# Shaping a minibinder against glutaredoxin

The target is glutaredoxin, a small enzyme that reduces disulfide bonds. The site takes in its Cys-Pro-Tyr-Cys motif and the neighbouring loops and helices.

Target sequence: MTTENVTIYSTLSCPYCVRAKQLLERKGVAYKEINLSNEAPEVRLELMQRTNHRTVPQIFIKDQFIGGFDQLYALEREGKLDQLLA

Starting binder, 88 residues: SDDFEELFRLFPPKIQEIIRKVAKKHGVSEKVVFDVATAISHDIGDEKATAKELLGKASPEVIKDVAESVSDNVGDIAKAIAKAVAAS

Predicted starting complex, target first:
């Protein structure tokens, strides 16, 4: 949050959340993780209202909703992720 | 997008063991049980849509067992799914 430009909303047993974090870690990108398994149900509802998405991970870069792992991976594969992080 | 063998190994070891045991108990493939556990673990919202998808992948008994076994991770959602499936 303070220095991190990336926020990942996750749950405890979430393979695609693990893949998203691994991708960011390989690129040396710091991220904030909000584990919804540790949050009140209202946090999940507010997140879904904000993003109109029902699955995790939900990934934000500079407060812009990117989507889930597939969207993050596509950005990296296309060489666009570094531009968003810059 | 979903690679059973690769994603399966990303579950905590305890969840992997549950998948193996549930598959053996119900005489279904580990992939069927894995698909149910994966859907539960990633879904944070619409329980009716999730329950409908899950019924296409496994029997209500398997869905209930998997939901209850992973409930510590997605508690309220897993309970709602298990109840909706049992009511159908």
């Amino acid at each position: 949050m303070t220095t991190e430009n990336v926020t990942i909303y996750s749950t405890l047993s979430c393979p695609y959340c693990v893949r998203a974090k691994q991708l960011l870690e390989r690129k040396g990108v710091a991220y904030k993780e909000i584990n919804l398994s540790n949050e009140a149900p209202e946090v999940r509802l507010e997140l879904m209202q904000r993003t109109n998405h029902r699955t995790v991970p939900q990934i934000f870069i500079k407060d812009q909703f990117i989507g889930g792992f597939d969207q993050l991976y596509a950005l990296e594969r296309e060489g666009k992720l570094d531009q968003l992080l810059a | 997008s979903d690679d059973f063998e690769e994603l399966f190994r990303l579950f905590p070891p305890k969840i992997q063991e549950i998948i193996r045991k549930v598959a053996k108990k119900h005489g279904v493939s580990e992939k069927v049980v894995f698909d149910v556990a994966t859907a539960i673990s990633h879904d944070i919202g619409d329980e009716k849509a999730t329950a409908k998808e899950l019924l296409g992948k496994a029997s209500p008994e398997v869905i209930k067992d998997v939901a209850e076994s992973v409930s510590d991770n997605v508690g309220d959602i897993a309970k709602a799914i298990a109840k909706a499936v049992a009511a159908s």

All structures and outcomes here are computed, and none has been checked by experiment. Each mutant is made from, and compared with, the best design so far, called the working design.

## The helix at target Pro15 and the loop at target Arg54

What is the predicted effect of mutating binder leucine 7 to valine?

Result: Reduced binding is predicted. Leu7, in the binder's first helix, rests against target Pro15, Tyr16 and Arg19. The mutant has no reliable placement, and the shorter valine may reach this patch less well in this setting.

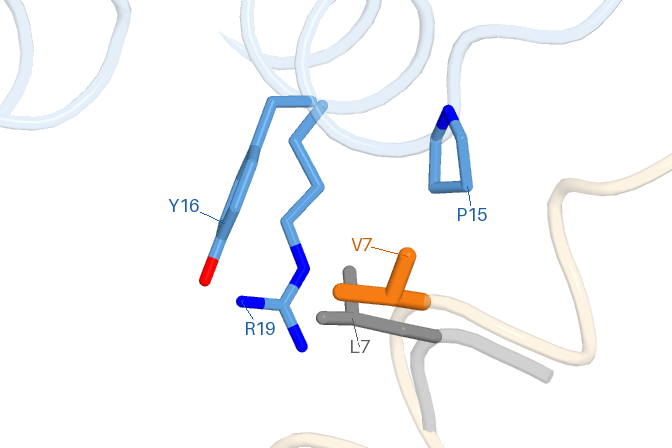
Leucine 7 to valine, overlaid on the earlier pose, with the old side chain gray, the new one orange and target Pro15, Tyr16 and Arg19 blue. In every panel, a dashed line is a polar contact in that particular model; a bond that most other predictions lack is treated as absent in the text.

Would you expect histidine 42 to alanine to help the binder engage?

Result: No, it is expected to hinder engagement. Binder His42, in helix 3, lies against target Cys14, Tyr16 and Val56, and shares a backbone hydrogen bond with that valine. The pose becomes uncertain, suggesting that this design relies on the ring's packing.

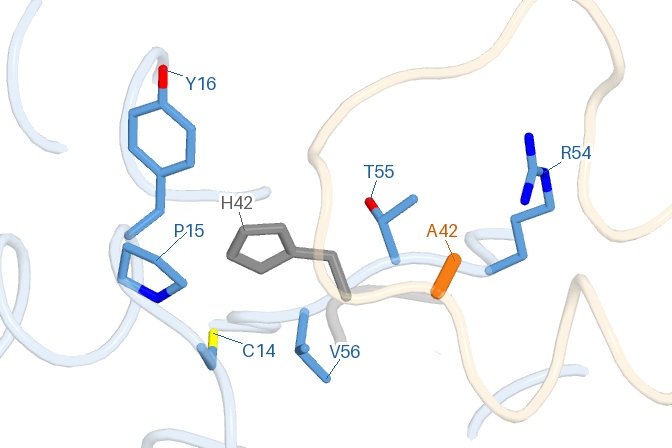
Histidine 42 to alanine, near target Cys14, Tyr16 and Val56.

Does combining glutamate 6 to aspartate, isoleucine 15 to valine and aspartate 46 to leucine compromise recognition?

Result: Yes, predicted recognition suffers. Binder Glu6 forms a salt bridge with target Arg19, binder Ile15 grazes target Ser13, and binder Asp46 leans on target Arg54. Shortening one acid and removing another may weaken both arginine contacts, but the mutant cannot be placed reliably and no single mutation can be blamed.

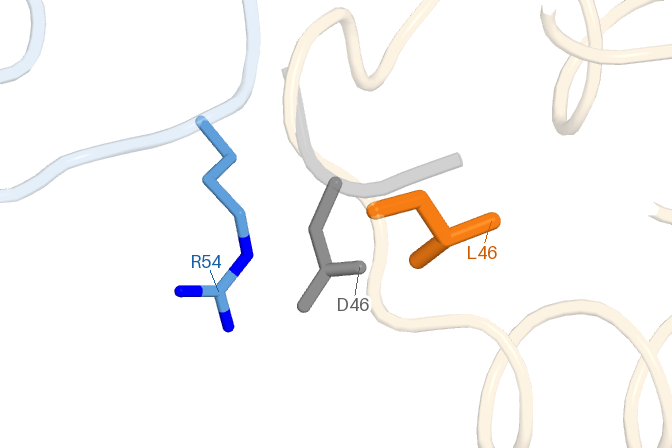
Aspartate 46 to leucine, overlaid on the earlier pose beside target Arg54.

Does glutamate 6 to glutamine give a stronger or a weaker predicted binder?

Result: A weaker one is predicted, with no settled pose. Glutamine keeps the length but loses the charge, so the salt bridge to target Arg19 probably matters here.

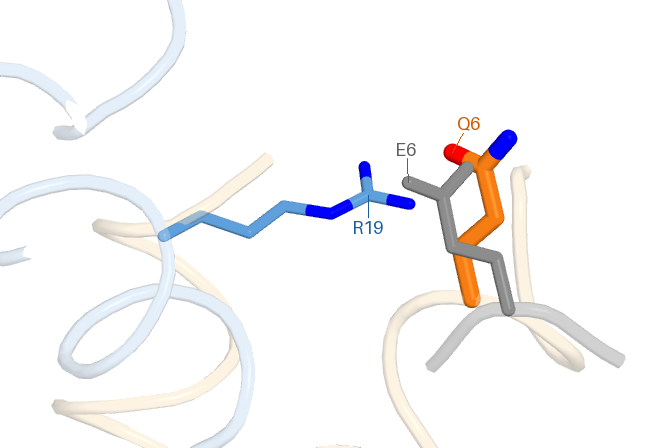
Glutamate 6 to glutamine, overlaid on the earlier pose beside target Arg19.

What is the predicted effect of leucine 10 to phenylalanine, glycine 45 to tryptophan and aspartate 46 to tyrosine together?

Result: Computed binding falls. Binder Leu10 covers target Pro15, Val18 and Arg19. In the binder's loop, Gly45 skims target Met48 and Arg54, while Asp46 meets that same arginine. No clear arrangement emerges for the mutant; the rings may crowd the interface, or the loop may need glycine's flexibility.

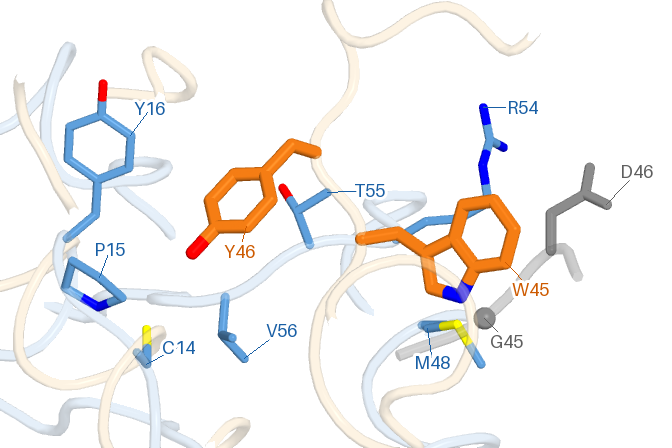
Glycine 45 to tryptophan and aspartate 46 to tyrosine, overlaid on the earlier pose near target Met48 and Arg54.

Would you expect leucine 10 to tyrosine, threonine 38 to asparagine and asparagine 73 to phenylalanine to help?

Result: Yes, they are predicted to help, and all three enter the working design. Binder Tyr10 keeps leucine's contacts and extends to target Gln22, a plausible match for its polar tip. Binder Asn38 now brushes target Pro15, and binder Phe73 turns a glancing contact with target Leu12 into packing. Target Arg54 also gains a salt bridge from binder Asp43 and a hydrogen bond from binder Thr50. The credit belongs to the set.

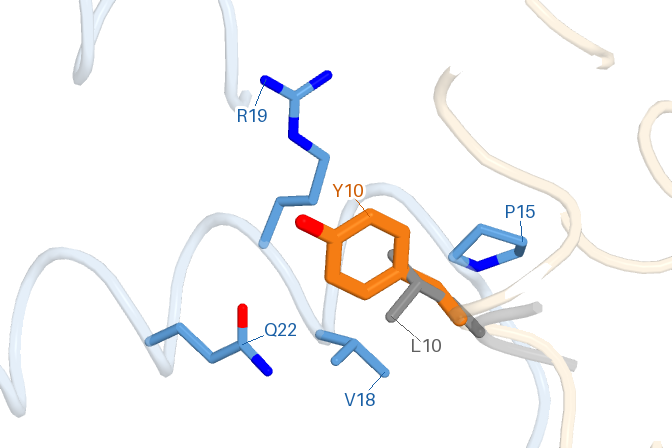
Leucine 10 to tyrosine, with target Pro15, Val18, Arg19 and Gln22.

Does combining tyrosine 10 to aspartate, aspartate 43 to asparagine and phenylalanine 73 to glutamate compromise recognition?

Result: Yes, modelled recognition is compromised, and the pose is doubtful. Acids replace the rings lying on target Pro15, Val18 and Leu12, while the charge paired with target Arg54 disappears. Any of these could contribute.

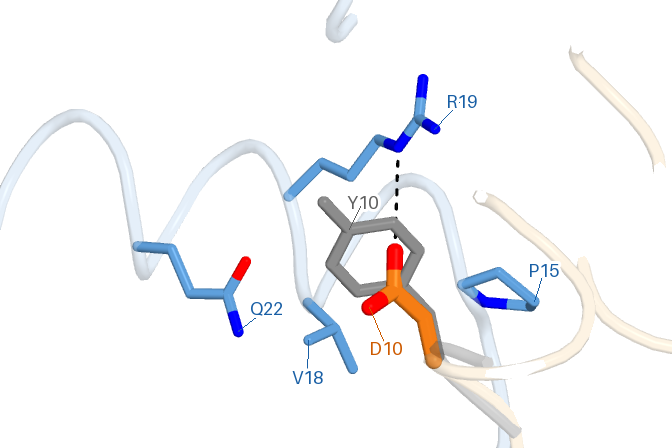
Tyrosine 10 to aspartate, with target Pro15, Val18, Arg19 and Gln22.

In the current working design, does leucine 7 to valine give a stronger or a weaker predicted binder?

Result: Again a weaker one is predicted, with no dependable placement. Binder Leu7 now sits on target Pro15 and Tyr16, where its reach still seems useful.

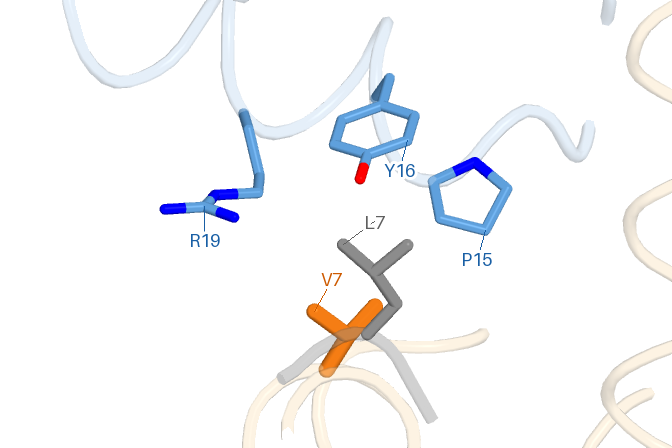
Leucine 7 to valine, overlaid on the earlier pose near target Pro15, Tyr16 and Arg19.

What is the predicted effect of histidine 42 to serine?

Result: Predicted binding drops sharply. Binder His42 here contacts target Tyr16 and Thr55 and keeps its backbone bond to target Val56. Serine could offer the same backbone, so lost ring packing may explain why this mutant finds no convincing pose.

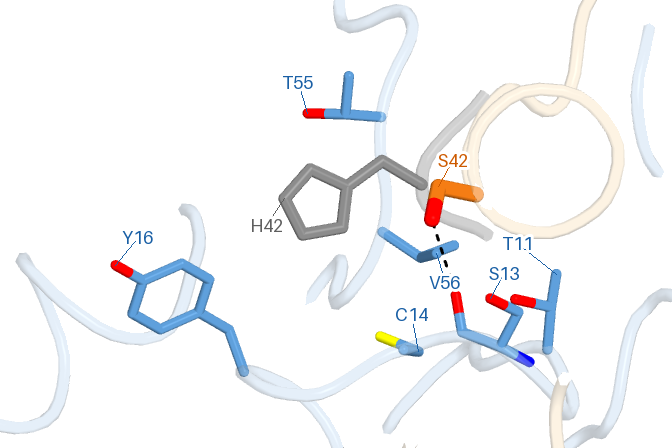
Histidine 42 to serine, near target Tyr16, Thr55 and Val56.

## The rim and centre of the site

Would you expect alanine 49 to serine to help?

Result: No, predicted engagement seems unaffected, and alanine stays. Binder Ala49, in helix 4, makes no lasting contact, and serine only grazes target Arg54.

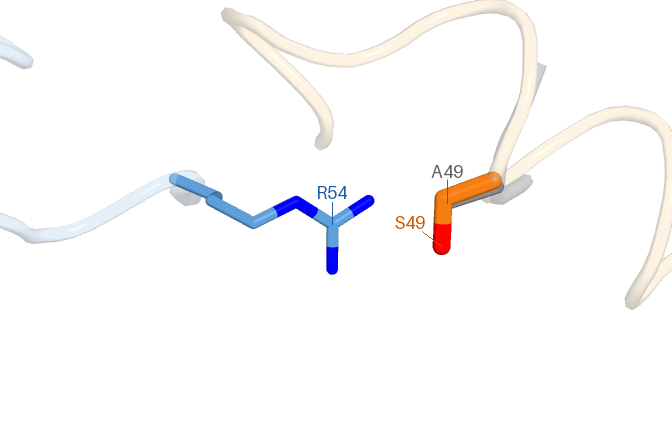
Alanine 49 to serine, beside target Arg54.

Does phenylalanine 73 to valine compromise recognition?

Result: No, computed recognition is about the same, and phenylalanine stays. Packing against target Leu12 fades to light contact with target Leu12 and Ser13, while binder His42 gains packing on target Val56. The large ring in helix 5 appears dispensable.

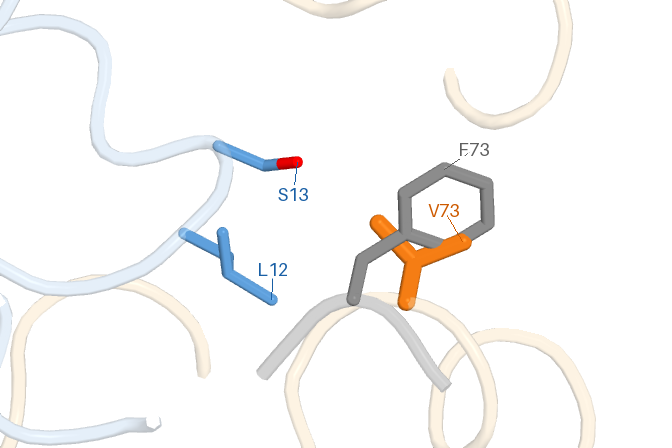
Phenylalanine 73 to valine, beside target Leu12 and Ser13.

Does leucine 7 to alanine give a stronger or a weaker predicted binder?

Result: A weaker one is expected, and its position is unresolved. A lone methyl group probably covers too little of target Pro15 and Tyr16.

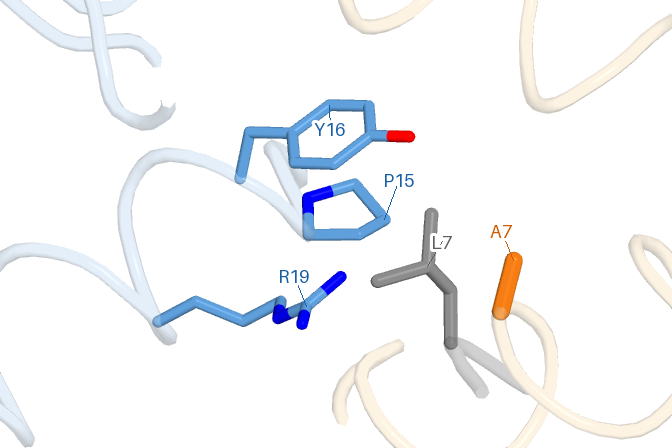
Leucine 7 to alanine, near target Pro15, Tyr16 and Arg19.

What is the predicted effect of alanine 39 to lysine?

Result: Enhanced binding is predicted, and lysine is kept. Binder Ala39, in helix 3, has no consistent contact, whereas lysine brings a positive charge near target Arg54. That normally repulsive pairing does not explain the gain. The benefit may be indirect: binder Ser41 gains a hydrogen bond to target Ser13, and binder His42 gains packing on target Pro15 and a hydrogen bond to the backbone of target Tyr16.

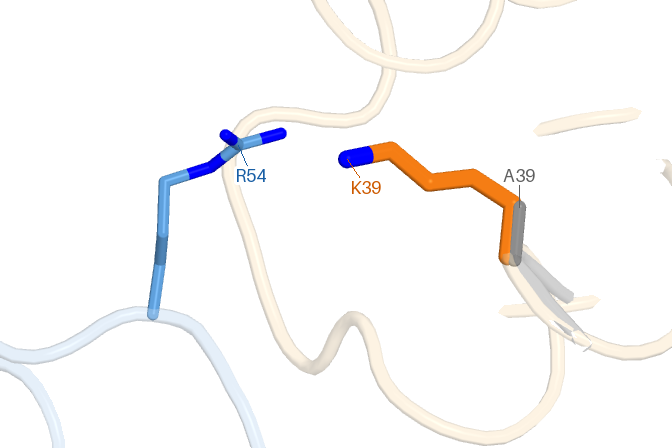
Alanine 39 to lysine, beside target Arg54.

## The binder helices around target Tyr16 and Arg54

Would you expect leucine 7 to valine, histidine 42 to serine and alanine 49 to serine to help together?

Result: Yes, they are predicted to help, and all three are carried forward. Binder Val7 still meets target Pro15 and Tyr16, binder Ser42 retains only the backbone bond to target Val56, and binder Ser49 hydrogen-bonds to target Arg54, which alanine merely brushed. New hydrogen bonds join binder Asp3 to target Tyr16 and the backbone of binder Phe73 to target Ser13. That serine loses packing from binder Phe11 and Ile15 and a hydrogen bond from binder Ser41.

Tried singly in earlier designs, two of these mutations hurt and one is neutral. Their combination, or the presence of binder Lys39, may let the binder settle differently.

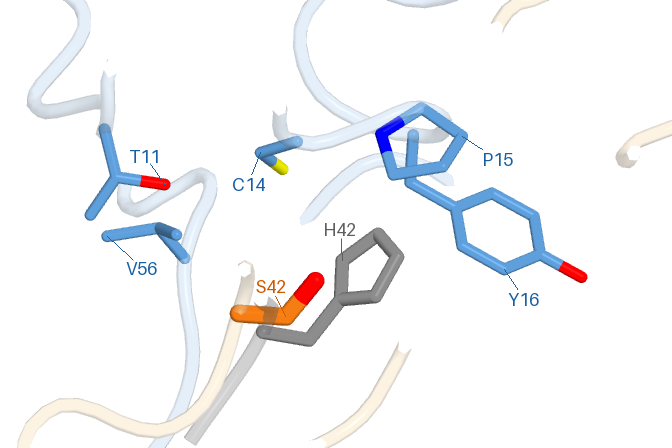
Histidine 42 to serine, near target Cys14, Pro15, Tyr16 and Val56.

Does phenylalanine 8 to methionine compromise recognition?

Result: No, predicted recognition improves, and methionine joins the working design. Neither side chain contacts the target steadily. Binder Asn38 gains packing on target Tyr16 as binder Asp3 loses its hydrogen bond there. Helix 1 may shift subtly, but the contacts leave the cause open.

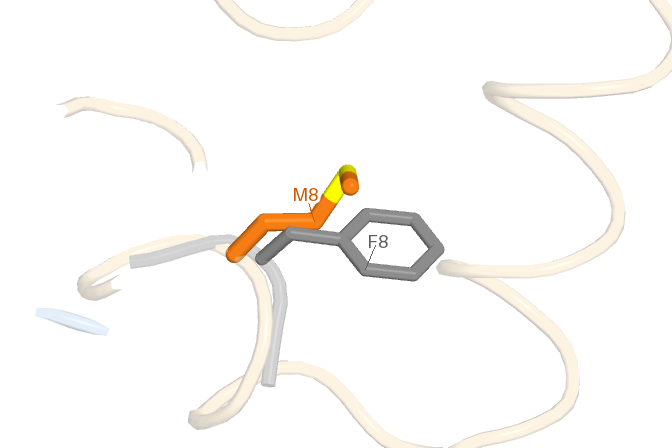
Phenylalanine 8 to methionine, with no target residue close enough to draw.

What is the predicted effect of valine 7 to aspartate, serine 42 to tryptophan and threonine 50 to tyrosine together?

Result: Predicted binding is greatly reduced, with no credible pose. A charge replaces binder Val7 against target Pro15, Tyr16 and Arg19. Bulky rings replace binder Ser42, backbone-bonded to target Val56, and binder Thr50, which skims target Arg54. Charge burial and crowding are plausible causes that cannot be separated here.

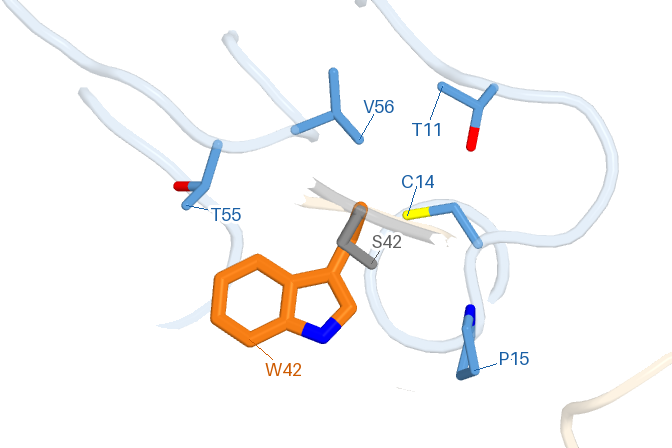
Serine 42 to tryptophan, near target Cys14, Thr55 and Val56.

## The whole interface

The best design is the one completed by phenylalanine 8 to methionine, and it is predicted to bind far better than the start. Its new residues are Val7, Met8, Tyr10, Asn38, Lys39, Ser42, Ser49 and Phe73.

Final sequence: SDDFEEVMRYFPPKIQEIIRKVAKKHGVSEKVVFDVANKISSDIGDEKSTAKELLGKASPEVIKDVAESVSDFVGDIAKAIAKAVAAS

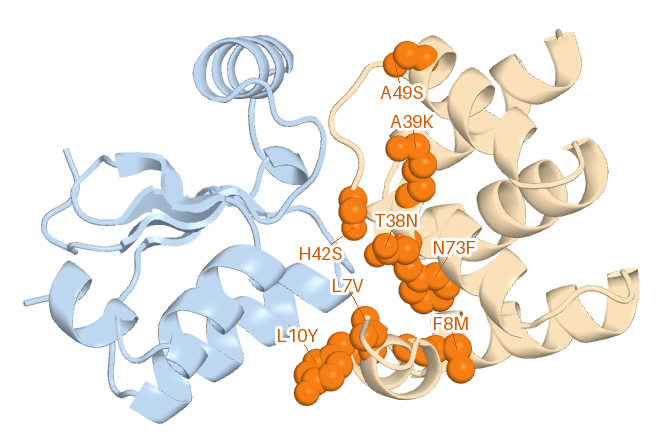
The final complex, with the target pale blue, the binder pale orange and side chains that differ from the start as orange spheres.

The predictions favor nonpolar or aromatic side chains at binder positions 7, 10 and 11, covering target Pro15 and its neighbours. They also favor backbone hydrogen bonds from binder Ser41, Ser42 and Ile44 to target Thr11, Val56 and Arg54 respectively, with the isoleucine nestled against target Leu36, Arg44 and Met48. Acidic and hydroxyl groups suit target Arg54, supplied here by binder Asp43, Glu53 and Ser49.

They disfavor neutralizing binder Glu6 in the starting design, as well as combinations that put acids on the nonpolar patch or bulky rings at binder positions 42, 45 and 46. Size at binder positions 7 and 42 depends on context: valine and serine fare poorly alone, yet are favored together in a design carrying Lys39 and Ser49.